# Editing a nanobody against a clostridial ribonuclease P protein

A lysine on the target stood out in this binding site, because the starting nanobody gathered a cluster of aspartates around it. The target was the protein component of ribonuclease P from Clostridia, part of the enzyme that trims precursor tRNAs. All structures and outcomes here were predicted computationally, and none was tested by experiment.

Target sequence: MKNTVPLKKNSEFLRLYKKGKFFAGKNIVLYVMKNDLGINRLGITVGKKFGKSVKRNRMKRLIRENYRLYEEFVKKGYDLVFVARNTEQMPDFKDVKKEMKFLMKKLDIFEQEKYEQEKQSCLEDG

Starting nanobody: QVQLQESGGGLVQAGGSLRVSCAASGRITSDYAMAWFRQAPGKEREFLAAMTWSGNTHYGDSVRGRFTISRDYAKNSVDLQLDGLRPEDTAVYYCAADNSKYIQLSPSDYDYWGQGTQVTVSS

Computed backbone of the complex, before any changes:
Amino acid sequence: MKNTVPLKKNSEFLRLYKKGKFFAGKNIVLYVMKNDLGINRLGITVGKKFGKSVKRNRMKRLIRENYRLYEEFVKKGYDLVFVARNTEQMPDFKDVKKEMKFLMKKLDIFEQEKYEQEKQSCLEDG
Amino acid sequence: QVQLQESGGGLVQAGGSLRVSCAASGRITSDYAMAWFRQAPGKEREFLAAMTWSGNTHYGDSVRGRFTISRDYAKNSVDLQLDGLRPEDTAVYYCAADNSKYIQLSPSDYDYWGQGTQVTVSS
Repeated sequence: MKNTVPLKKNSEFLRLYKKGKFFAGKNIVLYVMKNDLGINRLGITVGKKFGKSVKRNRMKRLIRENYRLYEEFVKKGYDLVFVARNTEQMPDFKDVKKEMKFLMKKLDIFEQEKYEQEKQSCLEDG
Repeated sequence: QVQLQESGGGLVQAGGSLRVSCAASGRITSDYAMAWFRQAPGKEREFLAAMTWSGNTHYGDSVRGRFTISRDYAKNSVDLQLDGLRPEDTAVYYCAADNSKYIQLSPSDYDYWGQGTQVTVSS
């Protein structure tokens, strides 16, 4: 990732949970808060009730991989925490991809025009 | 360790209002997320509202604008004000609690449950 570093300290997660803006989707809750760093910080929370470690690690990877695909189109200077919801069925990569974009748009941190313009450019070149 | 007791259910006419309350034993105010769910016969428990330890709230789509969750620290309770009630709101209303710092929306996220209180809305 070029413009994003990990959110590491528990106190930084707690600040987002307390003061951040958030929106809840079917499988994921997204918290965001502006920072003064000029870069993004990414946290991912998958609680123990989500499942055993293999399942939790898989969910973390799904979120991280999709974030990596979107990173260029995420507004800079934000702390983000994605929290996995405990649902009956684990979402697949496509489900997470769609939901993460939706959540970022709802929280006004997604550059939709830039995303669509680059997507159109790829189709014309391809 | 945490025991939850709902109260305030009953029979009410459509368009009316009702307040249900969830009293908790033990400490609720600093460490617990609280939520209200409901269950109509033959249906799964439906999320209504949640409040985090810090006072952030979230509402289910079906009740946004009609229901209001609030906390009374002195009574160690979390209340749900039910306004604009409809016959479709008829259900058993459940209070739930979990030791979580972020919003949780699924019944399986919650460790502690009350016995429920019946709300019946007549036309």

Residues are numbered sequentially along each chain, without an antibody numbering scheme. The lysine was target K49, which formed salt bridges with binder D98 and D111 and a hydrogen bond with the backbone of binder D109, all in the CDR3 loop. Elsewhere in that loop, Y102 and I103 lay against the target's strands, while the CDR2 loop met target K18 and F22.

Each design was made from the best one so far, called the reference, and compared with it. The starting nanobody was the first reference.

## I103T and D109S

The CDR3 edits I103T and D109S together gave a predicted loss. Binder I103 had rested on target F22 and V29, with its backbone hydrogen-bonded to Y31, while the backbone of binder D109 had held target K49. The edited nanobody could not be placed reliably on the target.

Threonine is smaller and more polar than isoleucine, so it may have covered the hydrophobic patch less well. With both edits made at once, however, neither could be blamed alone.

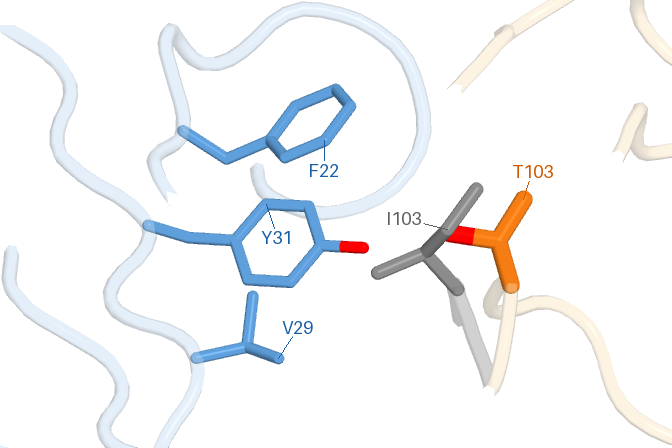
I103T overlaid on the reference pose, with the old side chain in gray, the new one in orange, and target F22, V29 and Y31 in blue. Throughout, dashed lines are the polar contacts of just the one model drawn; the description keeps to bonds found in a majority of the models.

## T57F

A predicted loss followed T57F in CDR2. The threonine had only grazed target F22, yet with phenylalanine there was no dependable binding pose. So faint an original contact did not explain the result.

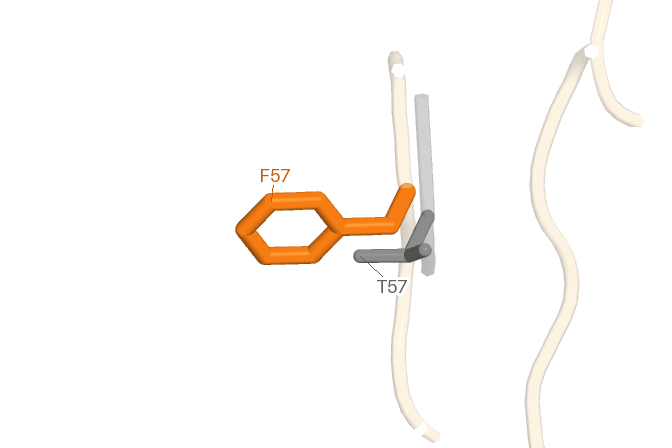
The T57F edit, with no target residue near enough to be drawn.

## H58Y and K101P

Combining H58Y in CDR2 with K101P in CDR3 left the prediction essentially unchanged. Binder H58 had touched target F22 and A24, whereas tyrosine kept only A24. Proline at binder position 101 retained the contact with target L14 and added Y17, but nearby binder I103 lost touch with target V29.

These shifts may have cancelled out, or each may have mattered little. Neither edit was carried forward.

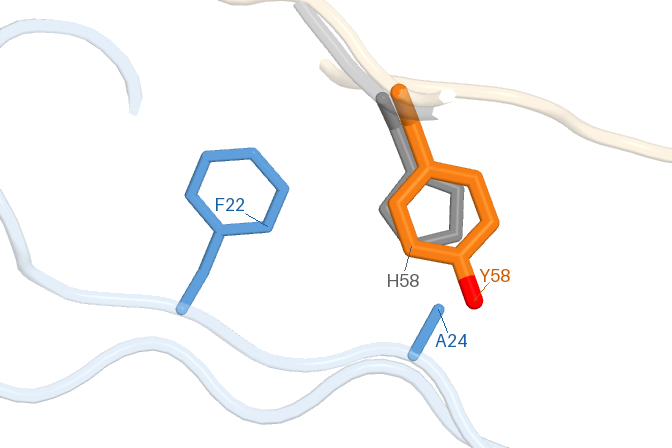
H58Y beside target F22 and A24.

## Y110S

The CDR3 edit Y110S produced a predicted loss. The tyrosine had made only glancing contact with target K49, but the serine design had no convincing placement. An aromatic residue near the base of CDR3 can brace the loop, so the ring may have mattered more to the nanobody's own shape than to the interface.

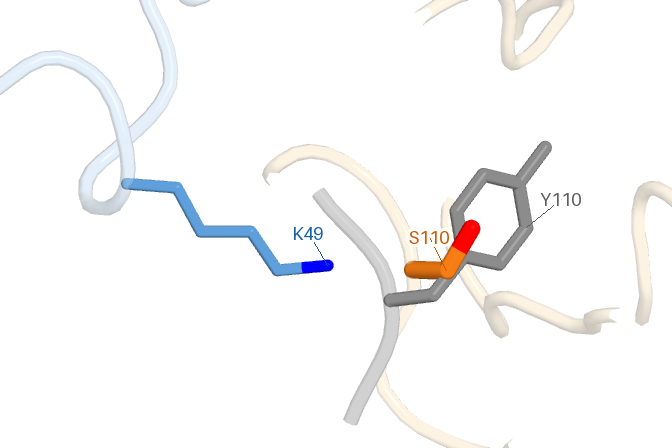
Y110S near target K49.

## S54G and D109R

The design carrying S54G in CDR2 and D109R in CDR3 came out as a predicted loss. Binder S54 had sat against target K18, and the backbone of binder D109 had bonded to target K49. The new complex was too uncertain for its contacts to be read.

Glycine could have loosened CDR2, and arginine could have been repelled by the target's lysine. This design did not separate those possibilities.

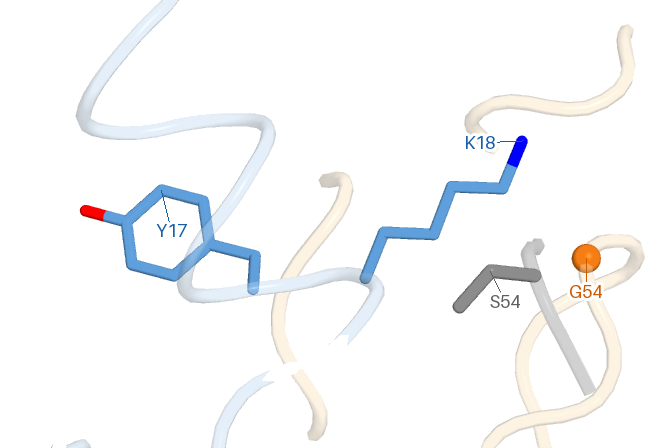
S54G overlaid on the reference pose, with target Y17 and K18.

## S106V

S106V, in CDR3, led to a predicted loss. The serine had hydrogen-bonded to the backbone of target N86, and with valine no trustworthy pose emerged. Valine lacks a hydroxyl and branches close to the main chain, so either the missing bond or the added bulk could have been responsible.

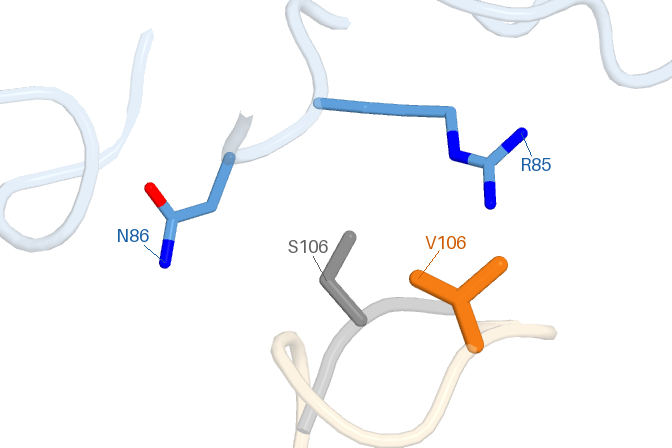
S106V next to target R85 and N86.

## S108V

S108V, also in CDR3, brought a predicted gain. The serine had hydrogen-bonded to target N86, whereas valine only brushed N86 and K49.

The contacts alone did not account for the improvement. An exposed hydrogen bond competes with water and is often worth little, and valine may have favored a useful loop shape. This design became the reference.

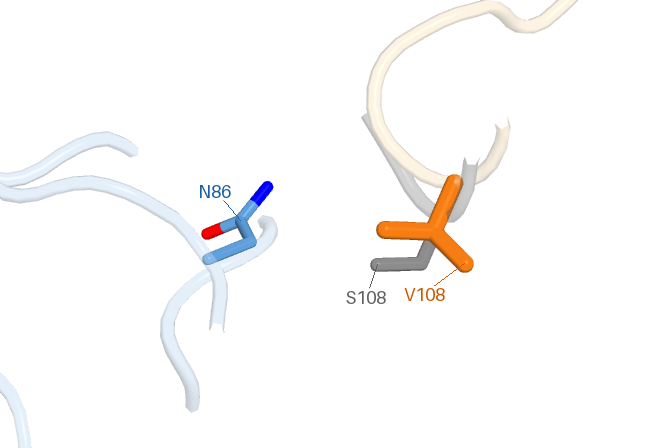
S108V next to target N86.

## S54T

Adding the CDR2 edit S54T caused a large predicted loss. Serine had fitted against target K18, but the threonine design found no reliable position on the target. Threonine keeps the hydroxyl and adds only a methyl group, which suggested that the space was tight or that this turn of the loop tolerated branching poorly.

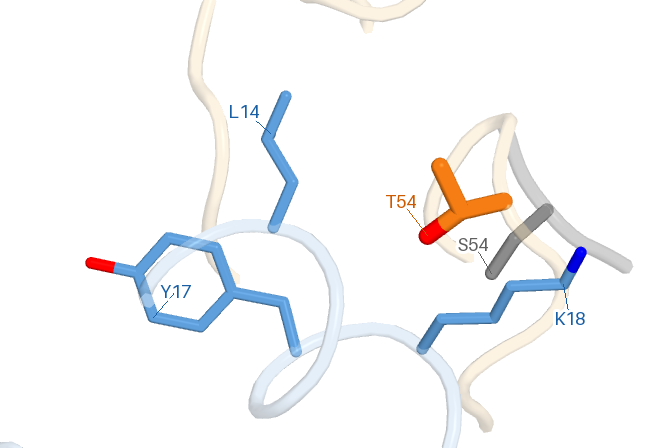
S54T with target L14, Y17 and K18.

## V108E and D111E

A large predicted loss came from pairing V108E and D111E in CDR3. In the reference, binder V108 had lightly touched target K49 and N86, and binder D111 had formed a salt bridge with that lysine. With the glutamates, the binding pose became uncertain.

Extra negative charge near a lysine looks attractive, but binder D98 and D109 were already there. The longer acidic side chains may have crowded or repelled their neighbors, although each edit's share remained unknown.

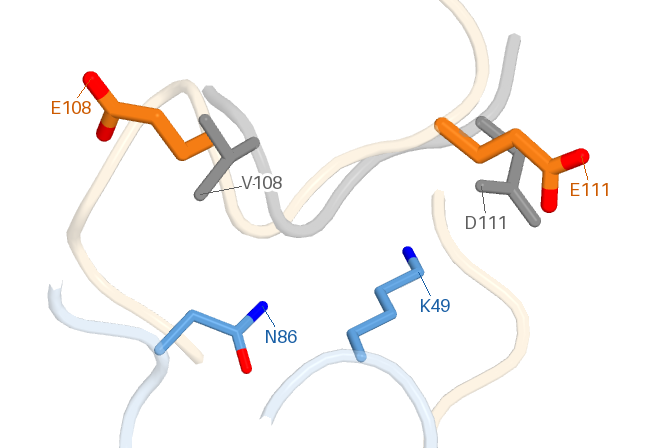
V108E and D111E with target K49 and N86.

## S54E

The CDR2 edit S54E resulted in a large predicted loss. Serine's contact with target K18 gave way to a complex that could not be modelled with confidence, even though glutamate can in principle pair with lysine. Taken with the threonine and glycine designs, this suggested a preference for serine's particular size and backbone behavior, though glycine was never tried alone.

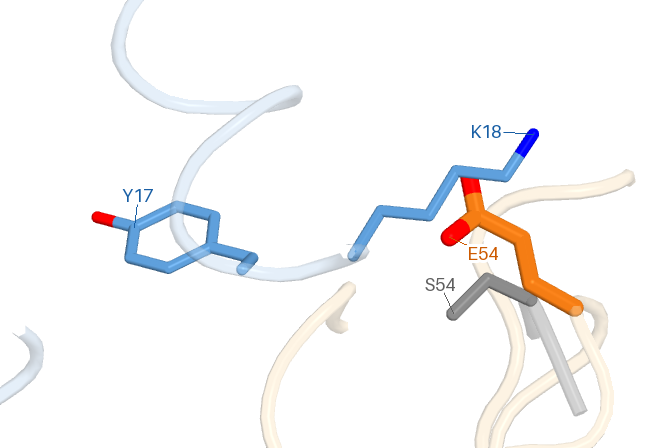
S54E overlaid on the reference pose, beside target Y17 and K18.

## Y102R

With Y102R in CDR3, the predicted loss was large. The tyrosine had nestled among target Y17, Y31, T45 and V83, bridging a helix and the strands. The arginine design had no credible pose.

That partly aromatic, largely nonpolar surface probably suited a flat ring much better than a flexible, charged side chain, which is costly to remove from water.

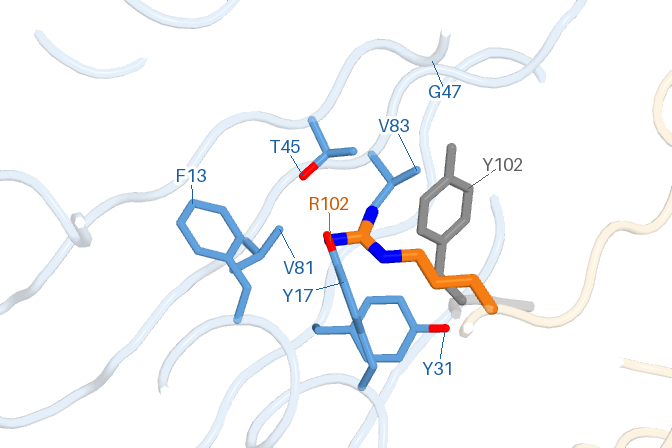
Y102R overlaid on the reference pose, among target residues including Y17, Y31, T45 and V83.

## L105F and D111S

Together, the CDR3 edits L105F and D111S delivered a large predicted gain. Binder L105 had leaned only on target R85, while phenylalanine kept that contact and also reached target A24 and V29. At binder position 111, the salt bridge to target K49 became a hydrogen bond from serine.

The ring plausibly extended the hydrophobic coverage of the strands, and serine may have eased the crowding of negative charge while still engaging the lysine. Neither edit was made alone, so the credit belonged to the pair. Both joined S108V in the new reference.

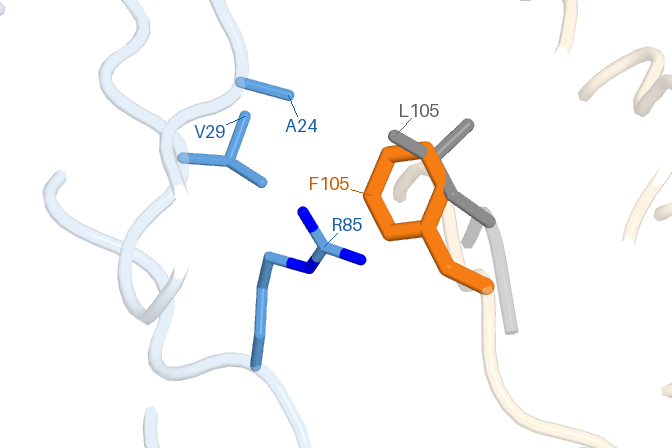
L105F with target A24, V29 and R85.

## S106R

S106R in CDR3 gave a large predicted loss. Like serine, arginine hydrogen-bonded to the backbone of target N86, and the differences appeared in CDR2. Binder W53 picked up target L14 and binder H58 picked up target F22. Binder N56, however, lost both its contact with target F22 and its hydrogen bond to the backbone of target Y17.

The larger side chain may have shifted how the whole nanobody sat. Since valine had also fared poorly, small size seemed to matter here, and a hydrogen bond alone was not enough.

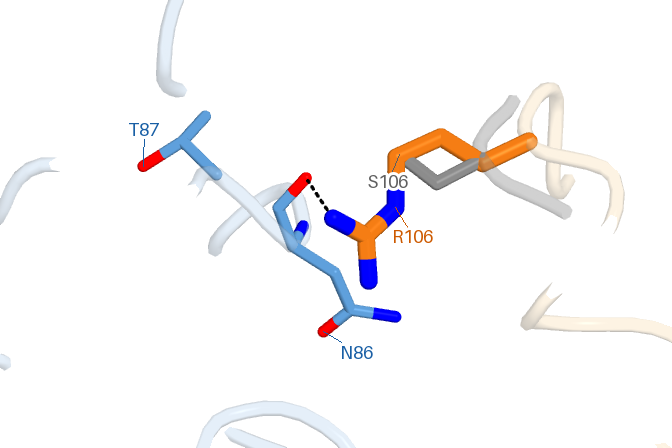
S106R beside target N86 and T87.

## S111W

The CDR3 edit S111W ended in a large predicted loss. Serine had hydrogen-bonded to target K49, and with tryptophan the nanobody had no well-defined placement. Aspartate and serine had both been accommodated here, whereas the designs with glutamate or tryptophan had not, a pattern consistent with a need for a short polar side chain.

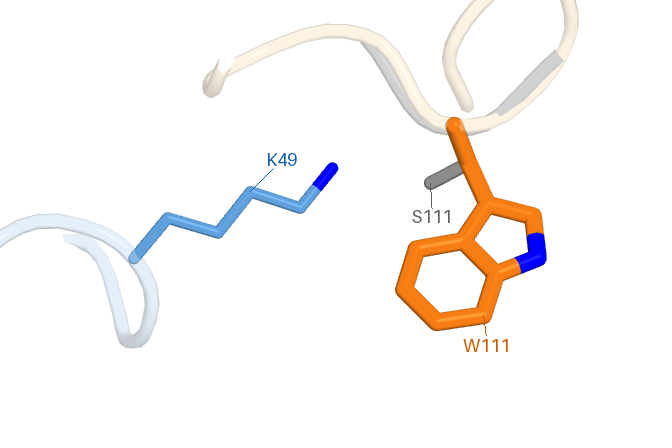
S111W overlaid on the reference pose, near target K49.

## N56R

A predicted gain came with N56R in CDR2. In the reference, asparagine had touched target F22 and hydrogen-bonded to the backbone of Y17. Arginine preserved those interactions, added hydrogen bonds to the backbones of target K18 and G20, and lay against K18.

This stretch of the target formed the end of a helix, where backbone carbonyls often lack partners. Arginine's long reach and positively charged donor group probably suited those oxygens, despite the lysines nearby. The edit was carried into the reference.

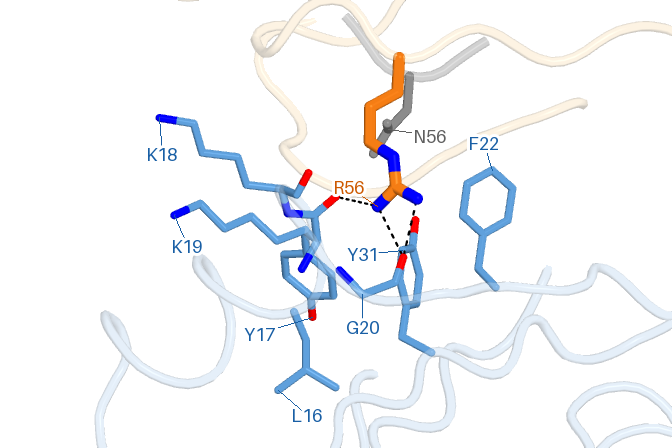
N56R among target residues including Y17, K18, G20 and F22.

## R56Q

Editing the same position again, R56Q produced a predicted loss. Glutamine kept a hydrogen bond to the backbone of target K18, but gave up those to Y17 and G20 along with the packing against K18 and F22. Like asparagine, it is neutral and shorter than arginine, which supported the idea that reach and charge mattered at this helix end. Arginine stayed.

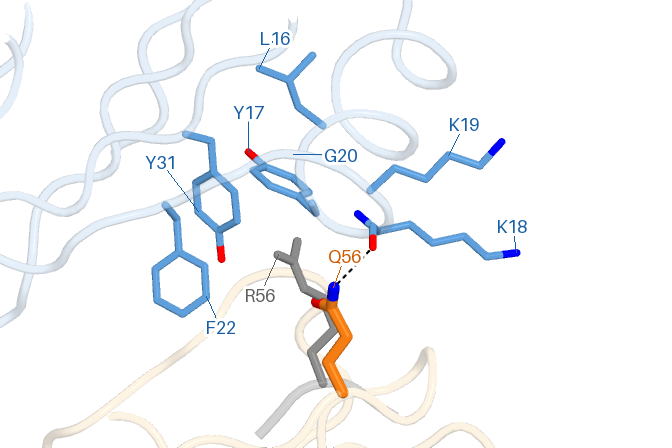
R56Q among target residues including Y17, K18, G20 and F22.

## The design with N56R, L105F, S108V and D111S

The best design overall carried N56R, L105F, S108V and D111S. It represented a large predicted gain over the starting nanobody, and its interface was modelled with confidence.

Final nanobody: QVQLQESGGGLVQAGGSLRVSCAASGRITSDYAMAWFRQAPGKEREFLAAMTWSGRTHYGDSVRGRFTISRDYAKNSVDLQLDGLRPEDTAVYYCAADNSKYIQFSPVDYSYWGQGTQVTVSS

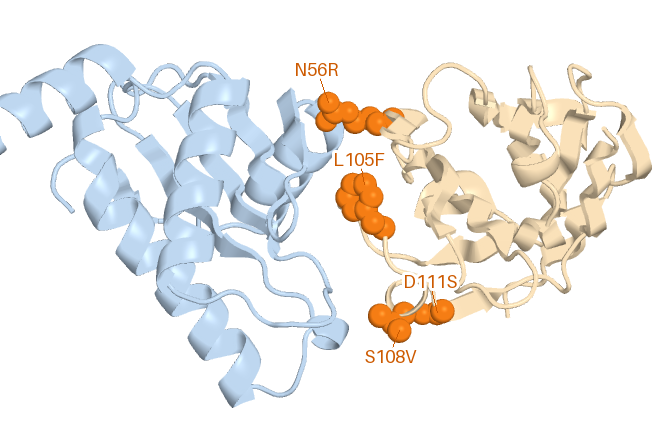
The whole final complex, with the target in pale blue, the binder in pale orange and the side chains that differ from the start as orange spheres.

## What this target wanted from a binder

The predictions favored an aromatic and hydrophobic center in CDR3. In the final complex, binder Y102 sat among target Y17, Y31, T45 and V83, binder I103 covered target F22 and V29, and binder F105 lay on target A24 and R85. Binder V108 added a small nonpolar contact with target N86.

Around that center, they favored well-placed polar groups. Arginine at binder position 56 engaged the backbone at the end of the target's helix, while binder W53 and S54 rested against target K18. Target K49 was held by a salt bridge from binder D98, by the backbone of D109 and by the short polar side chain of S111.

The predictions disfavored replacing the binder's serines at 54 and 106 with larger residues, putting arginine at 102, adding bulky rings at 57 or 111, and removing the ring at 110. On the weaker evidence of paired edits, they also argued against threonine at 103, replacing D109, and placing glutamates at 108 and 111. Although the site was rich in lysine, no design that added negative charge gave a predicted gain, so side-chain size and fit appeared to be better guides than opposite charge alone.